# Side-chain chemistry at a nanobody interface with a GDSL-type esterase

A binder to a largely helical protein surface has to cover exposed hydrocarbon without stranding the charged groups around it. The site considered here, on a GDSL-type esterase/lipase family protein from Bradyrhizobium, poses this problem by mixing aliphatic and aromatic side chains with basic ones, next to a loop that carries an aspartate. All structures and outcomes are computed rather than measured, with each change in binding reflecting how a prediction model rates that variant's interface.

Target sequence: MATISSASAAPLSGPACDEADQQIASTPTIPDSANALRRDLKNVSSLPAQASIVMLGDSLVEAWPEDLTSSLAAGRPVLNLGVGRDRIQNTLWLLTSFEQQLKRIQPQSVILLLGTNNIYLDKPCGVRLAFDHLFDRISRIWPKARLVQILILPRGPNMTGAKENISAVNASLSSREKSVQKYRVLDASAIACQNSTPCANYREDLLHLTRTGYEQLTQIVRTNLSSN

Starting nanobody: EVQLQASGGGLVQAGGSLRLSCAASGSRLFFVSMAWYRQSPGKERELVAKSEIRTTSYADSVKGRFTISNDAAKNTVDLQMNSLKPEDTAVYYCNAVLFSEIRGGFIEFNVWGQGTQVTVSS

This is the structural model for those sequences.
Amino acid sequence: MATISSASAAPLSGPACDEADQQIASTPTIPDSANALRRDLKNVSSLPAQASIVMLGDSLVEAWPEDLTSSLAAGRPVLNLGVGRDRIQNTLWLLTSFEQQLKRIQPQSVILLLGTNNIYLDKPCGVRLAFDHLFDRISRIWPKARLVQILILPRGPNMTGAKENISAVNASLSSREKSVQKYRVLDASAIACQNSTPCANYREDLLHLTRTGYEQLTQIVRTNLSSN
Amino acid sequence: EVQLQASGGGLVQAGGSLRLSCAASGSRLFFVSMAWYRQSPGKERELVAKSEIRTTSYADSVKGRFTISNDAAKNTVDLQMNSLKPEDTAVYYCNAVLFSEIRGGFIEFNVWGQGTQVTVSS
């Protein structure tokens, strides 16, 4: 029986989208702002010769303190490609547009935290389909890397922002771990504030993290990387 | 270096249409904004239409008659001008803010095209 884990994994489970939503979800989309485009272009203009970890995501990844991410790689280079406000389709655009440059880097791990900016704009079926396209592109660019998927974090007042949609997408991502080699899921929801005010791990917008929040997130990732 | 080449101007009767085109030279271009300006005799240059990543805007005098559009594959920005009036007579200039790949990096440019004359006769 031929393995499907490295070349073409099965789609994420869940209800399908109509054709219009499928088209939107599957289309690599230029960043929504000049600043986001400028950041992508700056990042790809200054790629390191090597990196042991590549990080993909939105503002949660972009803002991850460099000293903390460096500690995950034991001092080896980390390439942080996080860009604020990115939806999955925007990261897909980055990977698609610069695949040849990015292929020159051969990381051991790709850390992915993405999707929170999709949750209020795209139906869960579209979010799943966009992840499927992103996973395919990641596997083409970095076929030997382990993909570490951080589940979409709780957000909003009382940590209930878009809770049903986040839960649905996260369940599909968790189910994928059971059938795909070199794919690991991290549930970092323990960093969420359980009705605490003030919330030490989250900033006032209840979306972005404080340094303390990143310290806890980093420890969760470190534990996962060590268990291999 | 990046250059813009405007074309499509000419003489047209009132009520007619013209399509202006502005082509950017270079490979691997990424546009931040594109705009059309015009300058009538005795007046200062004025913004006609502007397309940014998230927004499009028009001067009040051309709303509903002019449409700005772009084709990223061809590196062009066009201005479709319908229902032309004699007061639309002007030299039209395109402007772009864009990134171009130079020696493995991307450099931001703010460039202007040469003017193209539009004359609307009554």
């Amino acid at each position: 029986m031929a393995t499907i884990s490295s070349a073409s994994a099965a789609p994420l489970s869940g209800p399908a989208c109509d054709e219009a939503d499928q088209q939107i979800a599957s289309t690599p989309t230029i960043p929504d702002s000049a600043n986001a485009l400028r950041r992508d272009l700056k990042n790809v203009s200054s790629l390191p010769a090597q990196a042991s970890i590549v990080m993909l995501g939105d503002s949660l990844v972009e803002a991850w303190p460099e000293d903390l991410t460096s500690s995950l790689a034991a001092g080896r280079p980390v390439l942080n490609l996080g860009v604020g406000r990115d939806r999955i389709q925007n990261t897909l655009w980055l990977l698609t547009s610069f695949e040849q440059q990015l292929k020159r880097i051969q990381p051991q791990s790709v850390i992915l935290l993405l999707g929170t900016n999709n949750i209020y704009l795209d139906k869960p079926c579209g979010v799943r389909l966009a992840f499927d396209h992103l996973f395919d592109r990641i596997s083409r660019i970095w076929p030997k890397a382990r993909l570490v998927q951080i589940l979409i974090l709780p957000r909003g007042p009382n940590m209930t922002g878009a809770k049903e949609n986040i839960s649905a997408v996260n369940a599909s991502l968790s189910s994928r771990e059971k059938s795909v080699q070199k794919y690991r899921v991290l549930d970092a929801s323990a960093i969420a504030c359980q009705n605490s005010t003030p919330c030490a791990n989250y900033r006032e917008d209840l979306l972005h993290l404080t340094r303390t929040g990143y310290e806890q997130l980093t420890q969760i990732v470190r534990t996962n990387l060590s268990s291999n | 270096e990046v250059q813009l080449q405007a074309s499509g101007g000419g003489l047209v009767q009132a009520g007619g249409s013209l399509r202006l085109s502005c082509a950017a030279s270079g490979s691997r271009l990424f546009f931040v904004s594109m705009a059309w300006y015009r300058q009538s005799p005795g007046k200062e240059r004025e913004l006609v239409a502007k397309s940014e990543i998230r927004t499009t805007s028009y001067a009040d005098s051309v709303k509903g008659r002019f449409t700005i559009s772009n084709d990223a594959a061809k590196n062009t920005v066009d201005l479709q001008m319908n229902s032309l009036k004699p007061e639309d007579t002007a030299v039209y200039y395109c402007n772009a803010v864009l990134f171009s790949e130079i020696r493995g990096g991307f450099i931001e440019f703010n460039v202007w095209g040469q003017g193209t004359q539009v004359t609307v006769s009554s």

Residues are numbered sequentially along each chain, without an antibody numbering scheme. Each trial mutates the baseline, meaning the best design so far, and is compared with it.

## Trial 1. Position 106

Mutating phenylalanine 106 to histidine is predicted to weaken binding greatly. In CDR3 of the baseline, Phe106 rests against the target's Leu41, Val44 and Phe98, and its backbone hydrogen-bonds to the target's Ser45. The variant cannot be placed reliably, so its contacts are unknown, but a polar imidazole is probably a poor partner for three hydrophobic side chains. The mutation is discarded.

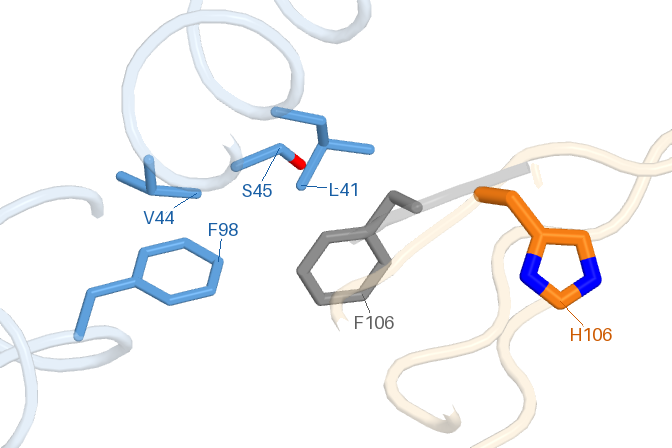
Phenylalanine 106 to histidine, overlaid on the baseline pose near target Leu41, Val44, Ser45 and Phe98, with the old side chain gray, the new one orange and target residues blue. Throughout, dashed lines are the polar contacts of just the one model drawn; only those that persist from model to model count as bonds in the text.

## Trial 2. Positions 32 and 109

With valine 32 to leucine and phenylalanine 109 to leucine, computed binding is essentially unchanged. In CDR1, Val32 only grazes the target's Ala34, whereas the longer Leu32 lies against both Ala34 and Leu37. Position 109, in CDR3, makes no consistent target contact in either form. The added packing brings no net benefit in this pairing, and neither mutation is kept.

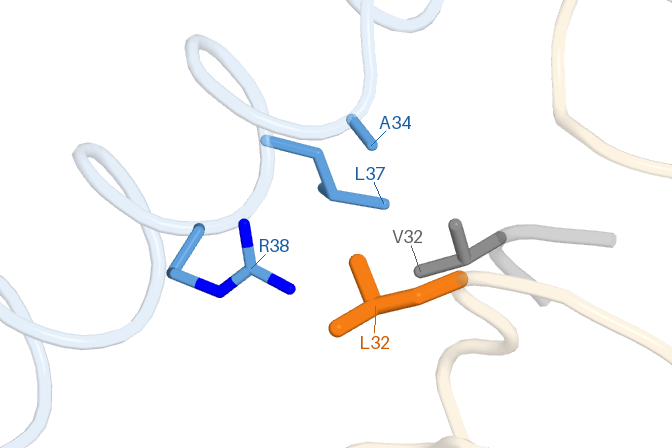
Valine 32 to leucine, beside target Ala34, Leu37 and Arg38.

## Trial 3. Positions 106 and 108

The modelled interface deteriorates sharply on mutating phenylalanine 106 to serine and glutamate 108 to glutamine. Serine has little with which to cover the hydrophobic patch under Phe106, and neutral glutamine cannot reproduce the salt bridge from Glu108, in CDR3, to the target's Arg38. No dependable pose emerges, and either loss could be responsible. The baseline stands.

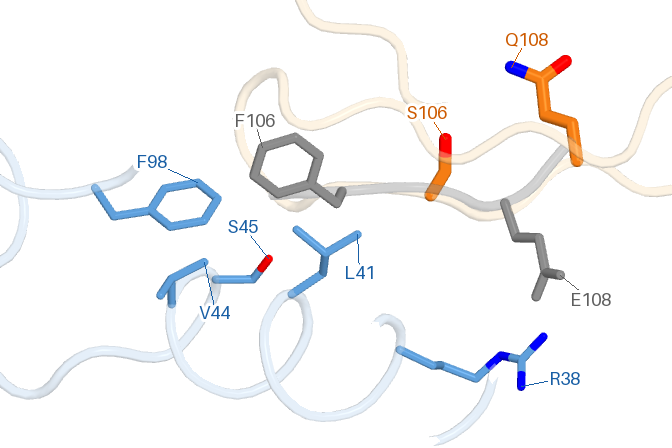
Phenylalanine 106 to serine and glutamate 108 to glutamine, overlaid on the baseline pose near target Arg38, Leu41, Val44, Ser45 and Phe98.

## Trial 4. Position 99

When phenylalanine 99 is mutated to serine, computed binding goes down steeply. This CDR3 ring lies against the target's Leu41 and Arg38, whose side chain offers a hydrocarbon stem as well as a charge. The variant's placement is uncertain, but the single mutation suggests that a small hydroxyl side chain leaves too much of this surface uncovered. Phe99 stays.

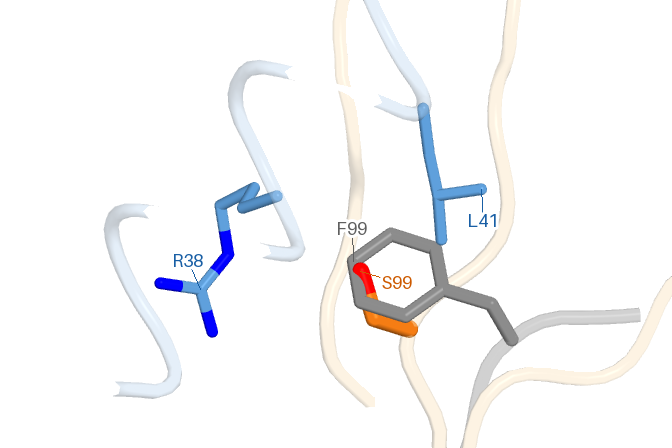
Phenylalanine 99 to serine, overlaid on the baseline pose near target Arg38 and Leu41.

## Trial 5. Positions 99 and 104

Combining phenylalanine 99 to isoleucine with glycine 104 to leucine is predicted to weaken binding substantially. Isoleucine is hydrophobic but lacks the reach and flat face that Phe99 presents to the target's Arg38 and Leu41. Gly104 only brushes the target's Ser45, though its flexibility may help shape CDR3. Without a trustworthy pose or separate mutations, these explanations cannot be distinguished, and the pair is dropped.

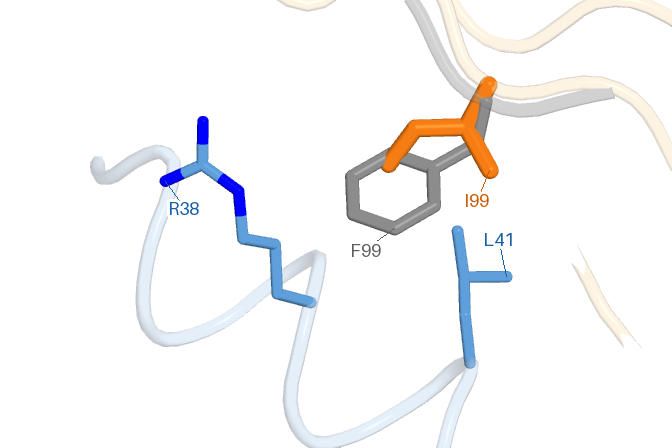
Phenylalanine 99 to isoleucine, beside target Arg38 and Leu41.

## Trial 6. Positions 30 and 106

Phenylalanine 30 to serine, together with phenylalanine 106 to tyrosine, makes the modelled interface deteriorate severely. Phe30, in CDR1, meets the target's Leu41, Trp93 and Phe98, and shares the first and last with Phe106. The variant, which finds no convincing pose, removes one ring from this cluster and adds a hydroxyl to the other. Either could spoil the hydrophobic packing, and neither is retained.

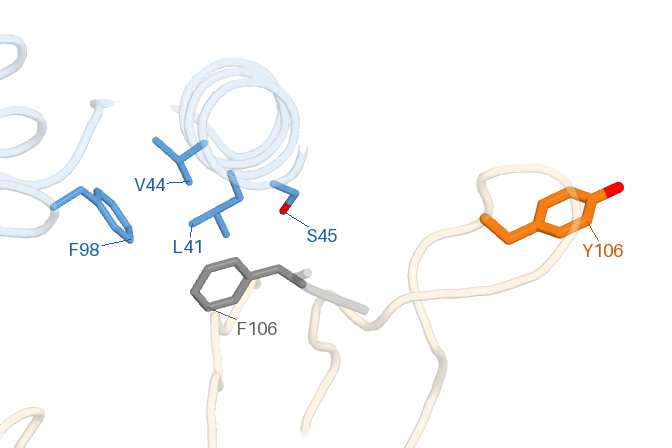
Phenylalanine 106 to tyrosine, overlaid on the baseline pose near target Leu41, Val44, Ser45 and Phe98.

## Trial 7. Positions 28 and 53

For arginine 28 to valine with isoleucine 53 to tyrosine, computed binding goes down by a wide margin. Arg28 reaches from CDR1 to the target's Phe98, while Ile53, in CDR2, sits against the target's Asp32, Ser33 and Leu37. Valine may be too short, or tyrosine too bulky, but the variant's position is too uncertain to tell. Both are set aside.

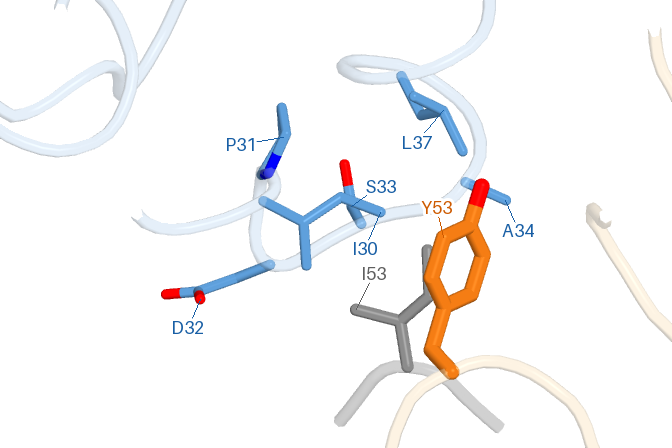
Isoleucine 53 to tyrosine, beside target residues Ile30 through Ala34 and Leu37.

## Trial 8. Positions 104 and 108

Mutating glycine 104 to leucine and glutamate 108 to glutamine is predicted to weaken binding markedly. The pair adds bulk near the target's Ser45 and removes the charge facing its Arg38, leaving no reliable pose. Since the binder's phenylalanines are all intact, they are evidently insufficient by themselves, although the two mutations' shares in the loss remain unknown. The starting design is still the baseline.

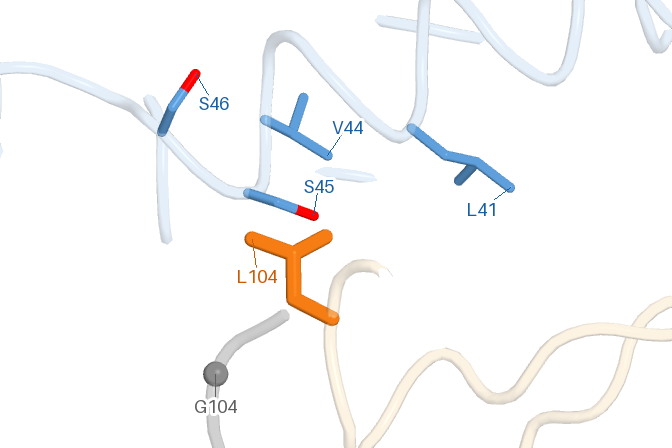
Glycine 104 to leucine, overlaid on the baseline pose near target Leu41, Val44, Ser45 and Ser46.

## Trial 9. Position 106

With phenylalanine 106 to leucine, the modelled interface improves. Leu106 keeps the contacts with the target's Leu41, Val44 and Phe98, and lies against Ser45 in place of the earlier backbone hydrogen bond. Elsewhere, the binder's Glu52 gains contact with target Ala34, Ile53 with target Ile30, and Phe99 with target Lys42, while Arg28 leaves target Phe98. A smaller side chain that is still nonpolar seems to let the whole binder seat better. This variant becomes the baseline.

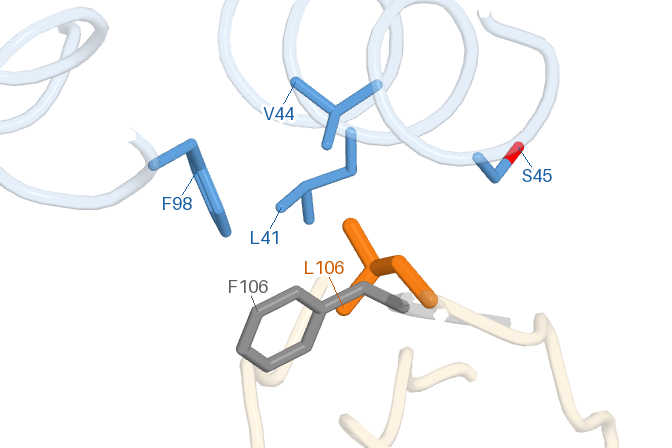
Phenylalanine 106 to leucine, with the old binder overlaid on the new pose near target Leu41, Val44, Ser45 and Phe98.

## Trial 10. Positions 30 and 106

Computed binding goes down with phenylalanine 30 to tryptophan and leucine 106 to isoleucine. Trp30 meets the same target residues as before, Leu41, Trp93 and Phe98. Ile106 retains only Ser45 and loses all three hydrophobic partners, perhaps because it branches closer to the backbone than leucine does. That is the more visible defect, though the larger ring at position 30 may also contribute. The pair is not kept.

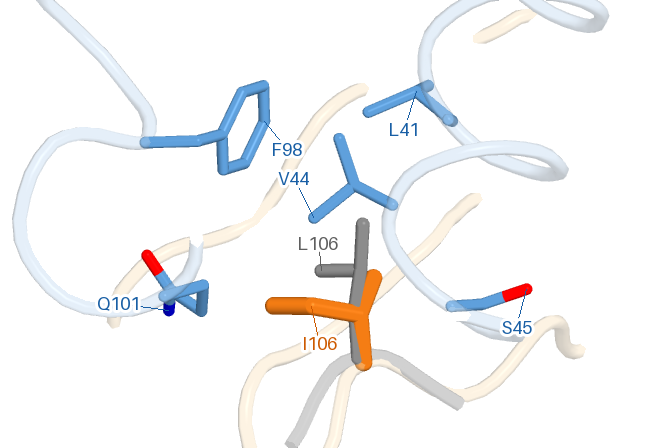
Leucine 106 to isoleucine, beside target Leu41, Val44, Ser45, Phe98 and Gln101.

## Trial 11. Positions 31 and 105

Mutating phenylalanine 31 to valine and glycine 105 to arginine is predicted to strengthen binding. Position 31, in CDR1, only skims the target's Leu37 before and after, and position 105, in CDR3, has no persistent target contact in either design. These contacts do not explain the gain. An effect on loop conformation is possible, but neither mutation can be credited alone. Both enter the baseline.

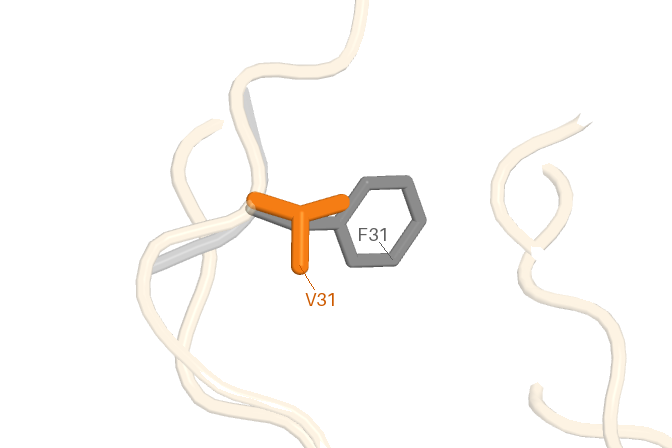
Phenylalanine 31 to valine, with no target residue close enough to be drawn.

## Trial 12. Positions 52 and 53

The modelled interface deteriorates after glutamate 52 to threonine and isoleucine 53 to leucine, both in CDR2. Thr52 still touches the target's Ala34. Leu53 keeps the target's Leu37 but exchanges Ile30 and Asp32 for Ser33 and Ala34. Giving up a sizeable hydrophobic partner for smaller ones may be costly, as may removing the charge at position 52. The baseline is unchanged.

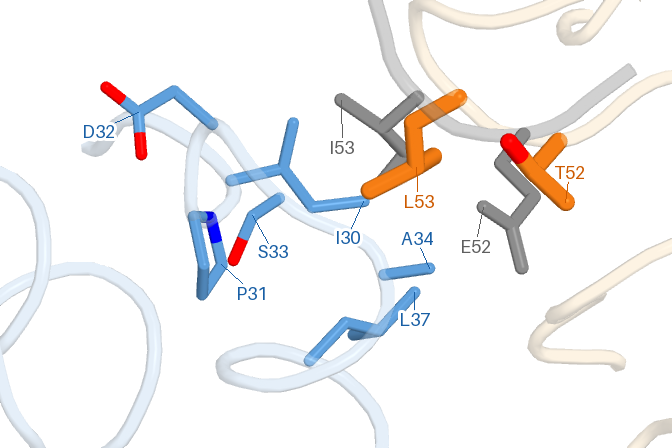
Isoleucine 53 to leucine and glutamate 52 to threonine, beside target residues Ile30 through Ala34 and Leu37.

## Trial 13. Position 30

Phenylalanine 30 to methionine is predicted to weaken binding. Met30 still reaches the target's Leu41, Trp93 and Phe98, and the binder's Phe99 gains contact with target Arg38. However, the binder's Arg28 loses a hydrogen bond that it makes in the current baseline to the backbone of target Ser97, and Ile53 and Arg54 no longer lie against target Asp32. A rigid ring of phenylalanine's size may position the binder better than a flexible chain, so Phe30 remains.

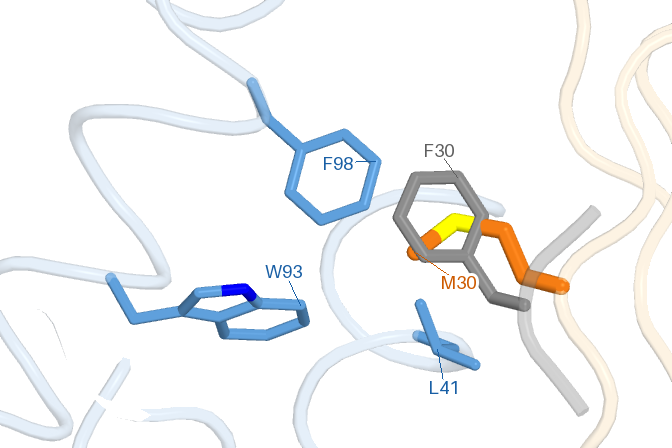
Phenylalanine 30 to methionine, beside target Leu41, Trp93 and Phe98.

## Trial 14. Position 28

With arginine 28 to valine alone, computed binding goes down drastically. Valine has no side-chain donor to replace the hydrogen bond to the target's Ser97 backbone, and makes no lasting target contact. The binder also loses contacts from Ile53 to target Asp32 and from Phe99 to target Ser45, along with a hydrogen bond from its Glu101 to target Gln101. Arg28 thus appears to steady the wider interface, and is retained. This mutation could also account for trial 7, although the baseline there differs.

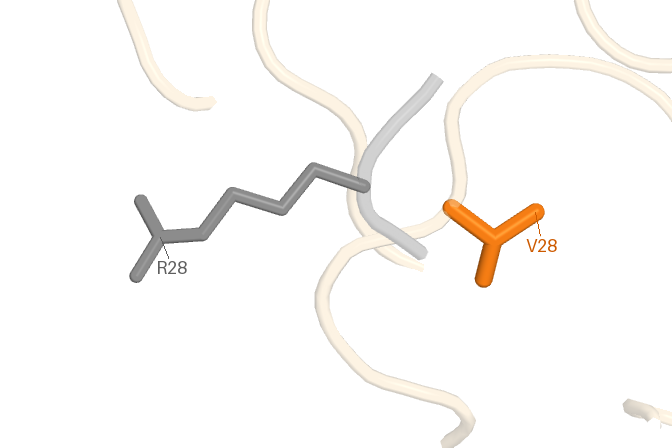
Arginine 28 to valine, with the old binder overlaid on the new pose and no target residue close enough to be drawn.

## Trial 15. Positions 28 and 32

Arginine 28 to aspartate, paired with valine 32 to phenylalanine, causes the modelled interface to deteriorate greatly. Aspartate is short and negatively charged, a poor substitute for a long donor reaching the target's Ser97 backbone. Val32 now lies against the target's Arg38, where a ring might cause crowding. The variant has no credible pose to distinguish these effects, and both mutations are discarded.

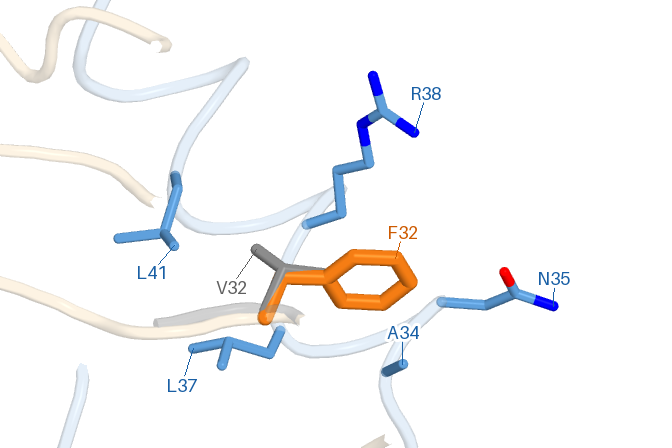
Valine 32 to phenylalanine, overlaid on the baseline pose near target Ala34, Asn35, Leu37, Arg38 and Leu41.

## Trial 16. Positions 54 and 106

Computed binding goes down on mutating arginine 54 to glycine and leucine 106 to phenylalanine. Gly54, in CDR2, gives up a salt bridge to the target's Asp32 and scarcely reaches that residue. Phe106 recovers its backbone hydrogen bond to target Ser45, and several neighbouring contacts revert: the binder's Arg28 returns to target Phe98, Ile53 trades target Ile30 for Ala34, and Phe99 trades target Lys42 and Ser45 for Arg38. Trial 9 suggests that restoring the ring carries a cost, so the loss cannot be assigned to the salt bridge alone. Neither mutation is kept.

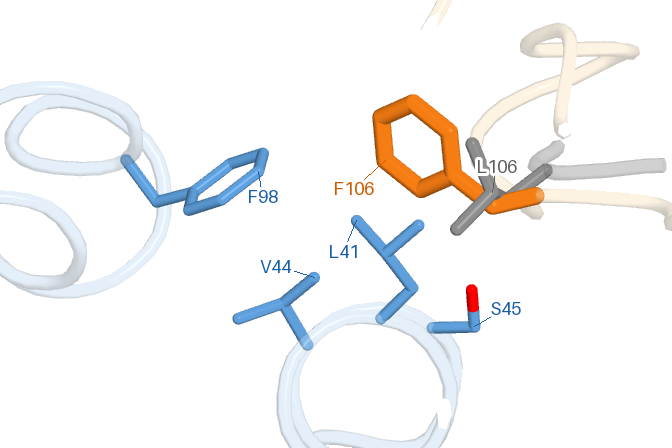
Leucine 106 to phenylalanine, with the old binder overlaid on the new pose near target Leu41, Val44, Ser45 and Phe98.

## The resulting design

The best design is that of trial 11, carrying phenylalanine 31 to valine, glycine 105 to arginine and phenylalanine 106 to leucine. It is predicted to bind much more strongly than the starting nanobody, and its modelled interface is of moderate confidence.

Final sequence: EVQLQASGGGLVQAGGSLRLSCAASGSRLFVVSMAWYRQSPGKERELVAKSEIRTTSYADSVKGRFTISNDAAKNTVDLQMNSLKPEDTAVYYCNAVLFSEIRGRLIEFNVWGQGTQVTVSS

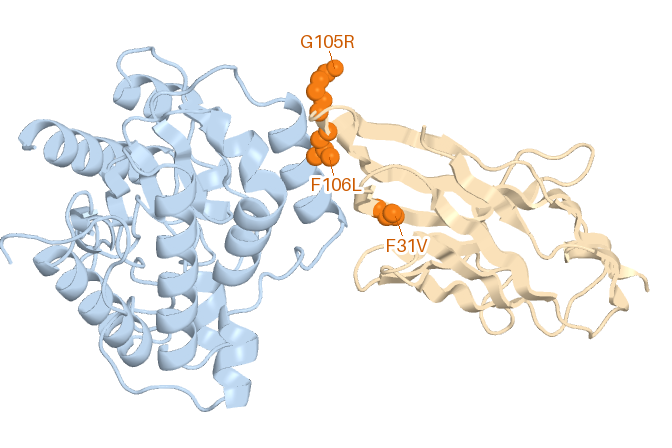
The final complex, with the target pale blue, the binder pale orange and the side chains that differ from the start as orange spheres.

## What the predictions favor at this site

The predictions favor a hydrophobic centre, with binder positions 30, 99 and 106 converging on the target's Leu41. Phenylalanine is the best residue tried at 30, against target Trp93 and Phe98, and at 99, beside target Lys42 and Ser45. Position 106, against target Val44 and Phe98, prefers leucine to phenylalanine, so a larger hydrophobe is not always a better one.

Around this centre, the clearest preference is for arginine at 28, which reaches the target's Ser97 backbone. Evidence from paired mutations only also supports keeping Glu108 opposite target Arg38 and Lys42, Arg54 opposite target Asp32, Ile53 against target Ile30 and Leu37, and glycine at 104. Val31 and Arg105 are favored together, for reasons their contacts do not reveal.

The predictions argue most directly against histidine at 106, serine at 99, valine at 28 and methionine at 30. More tentatively, they disfavor other polar residues or isoleucine at 106, and removal of the charges that pair with the target at the edge of the hydrophobic patch.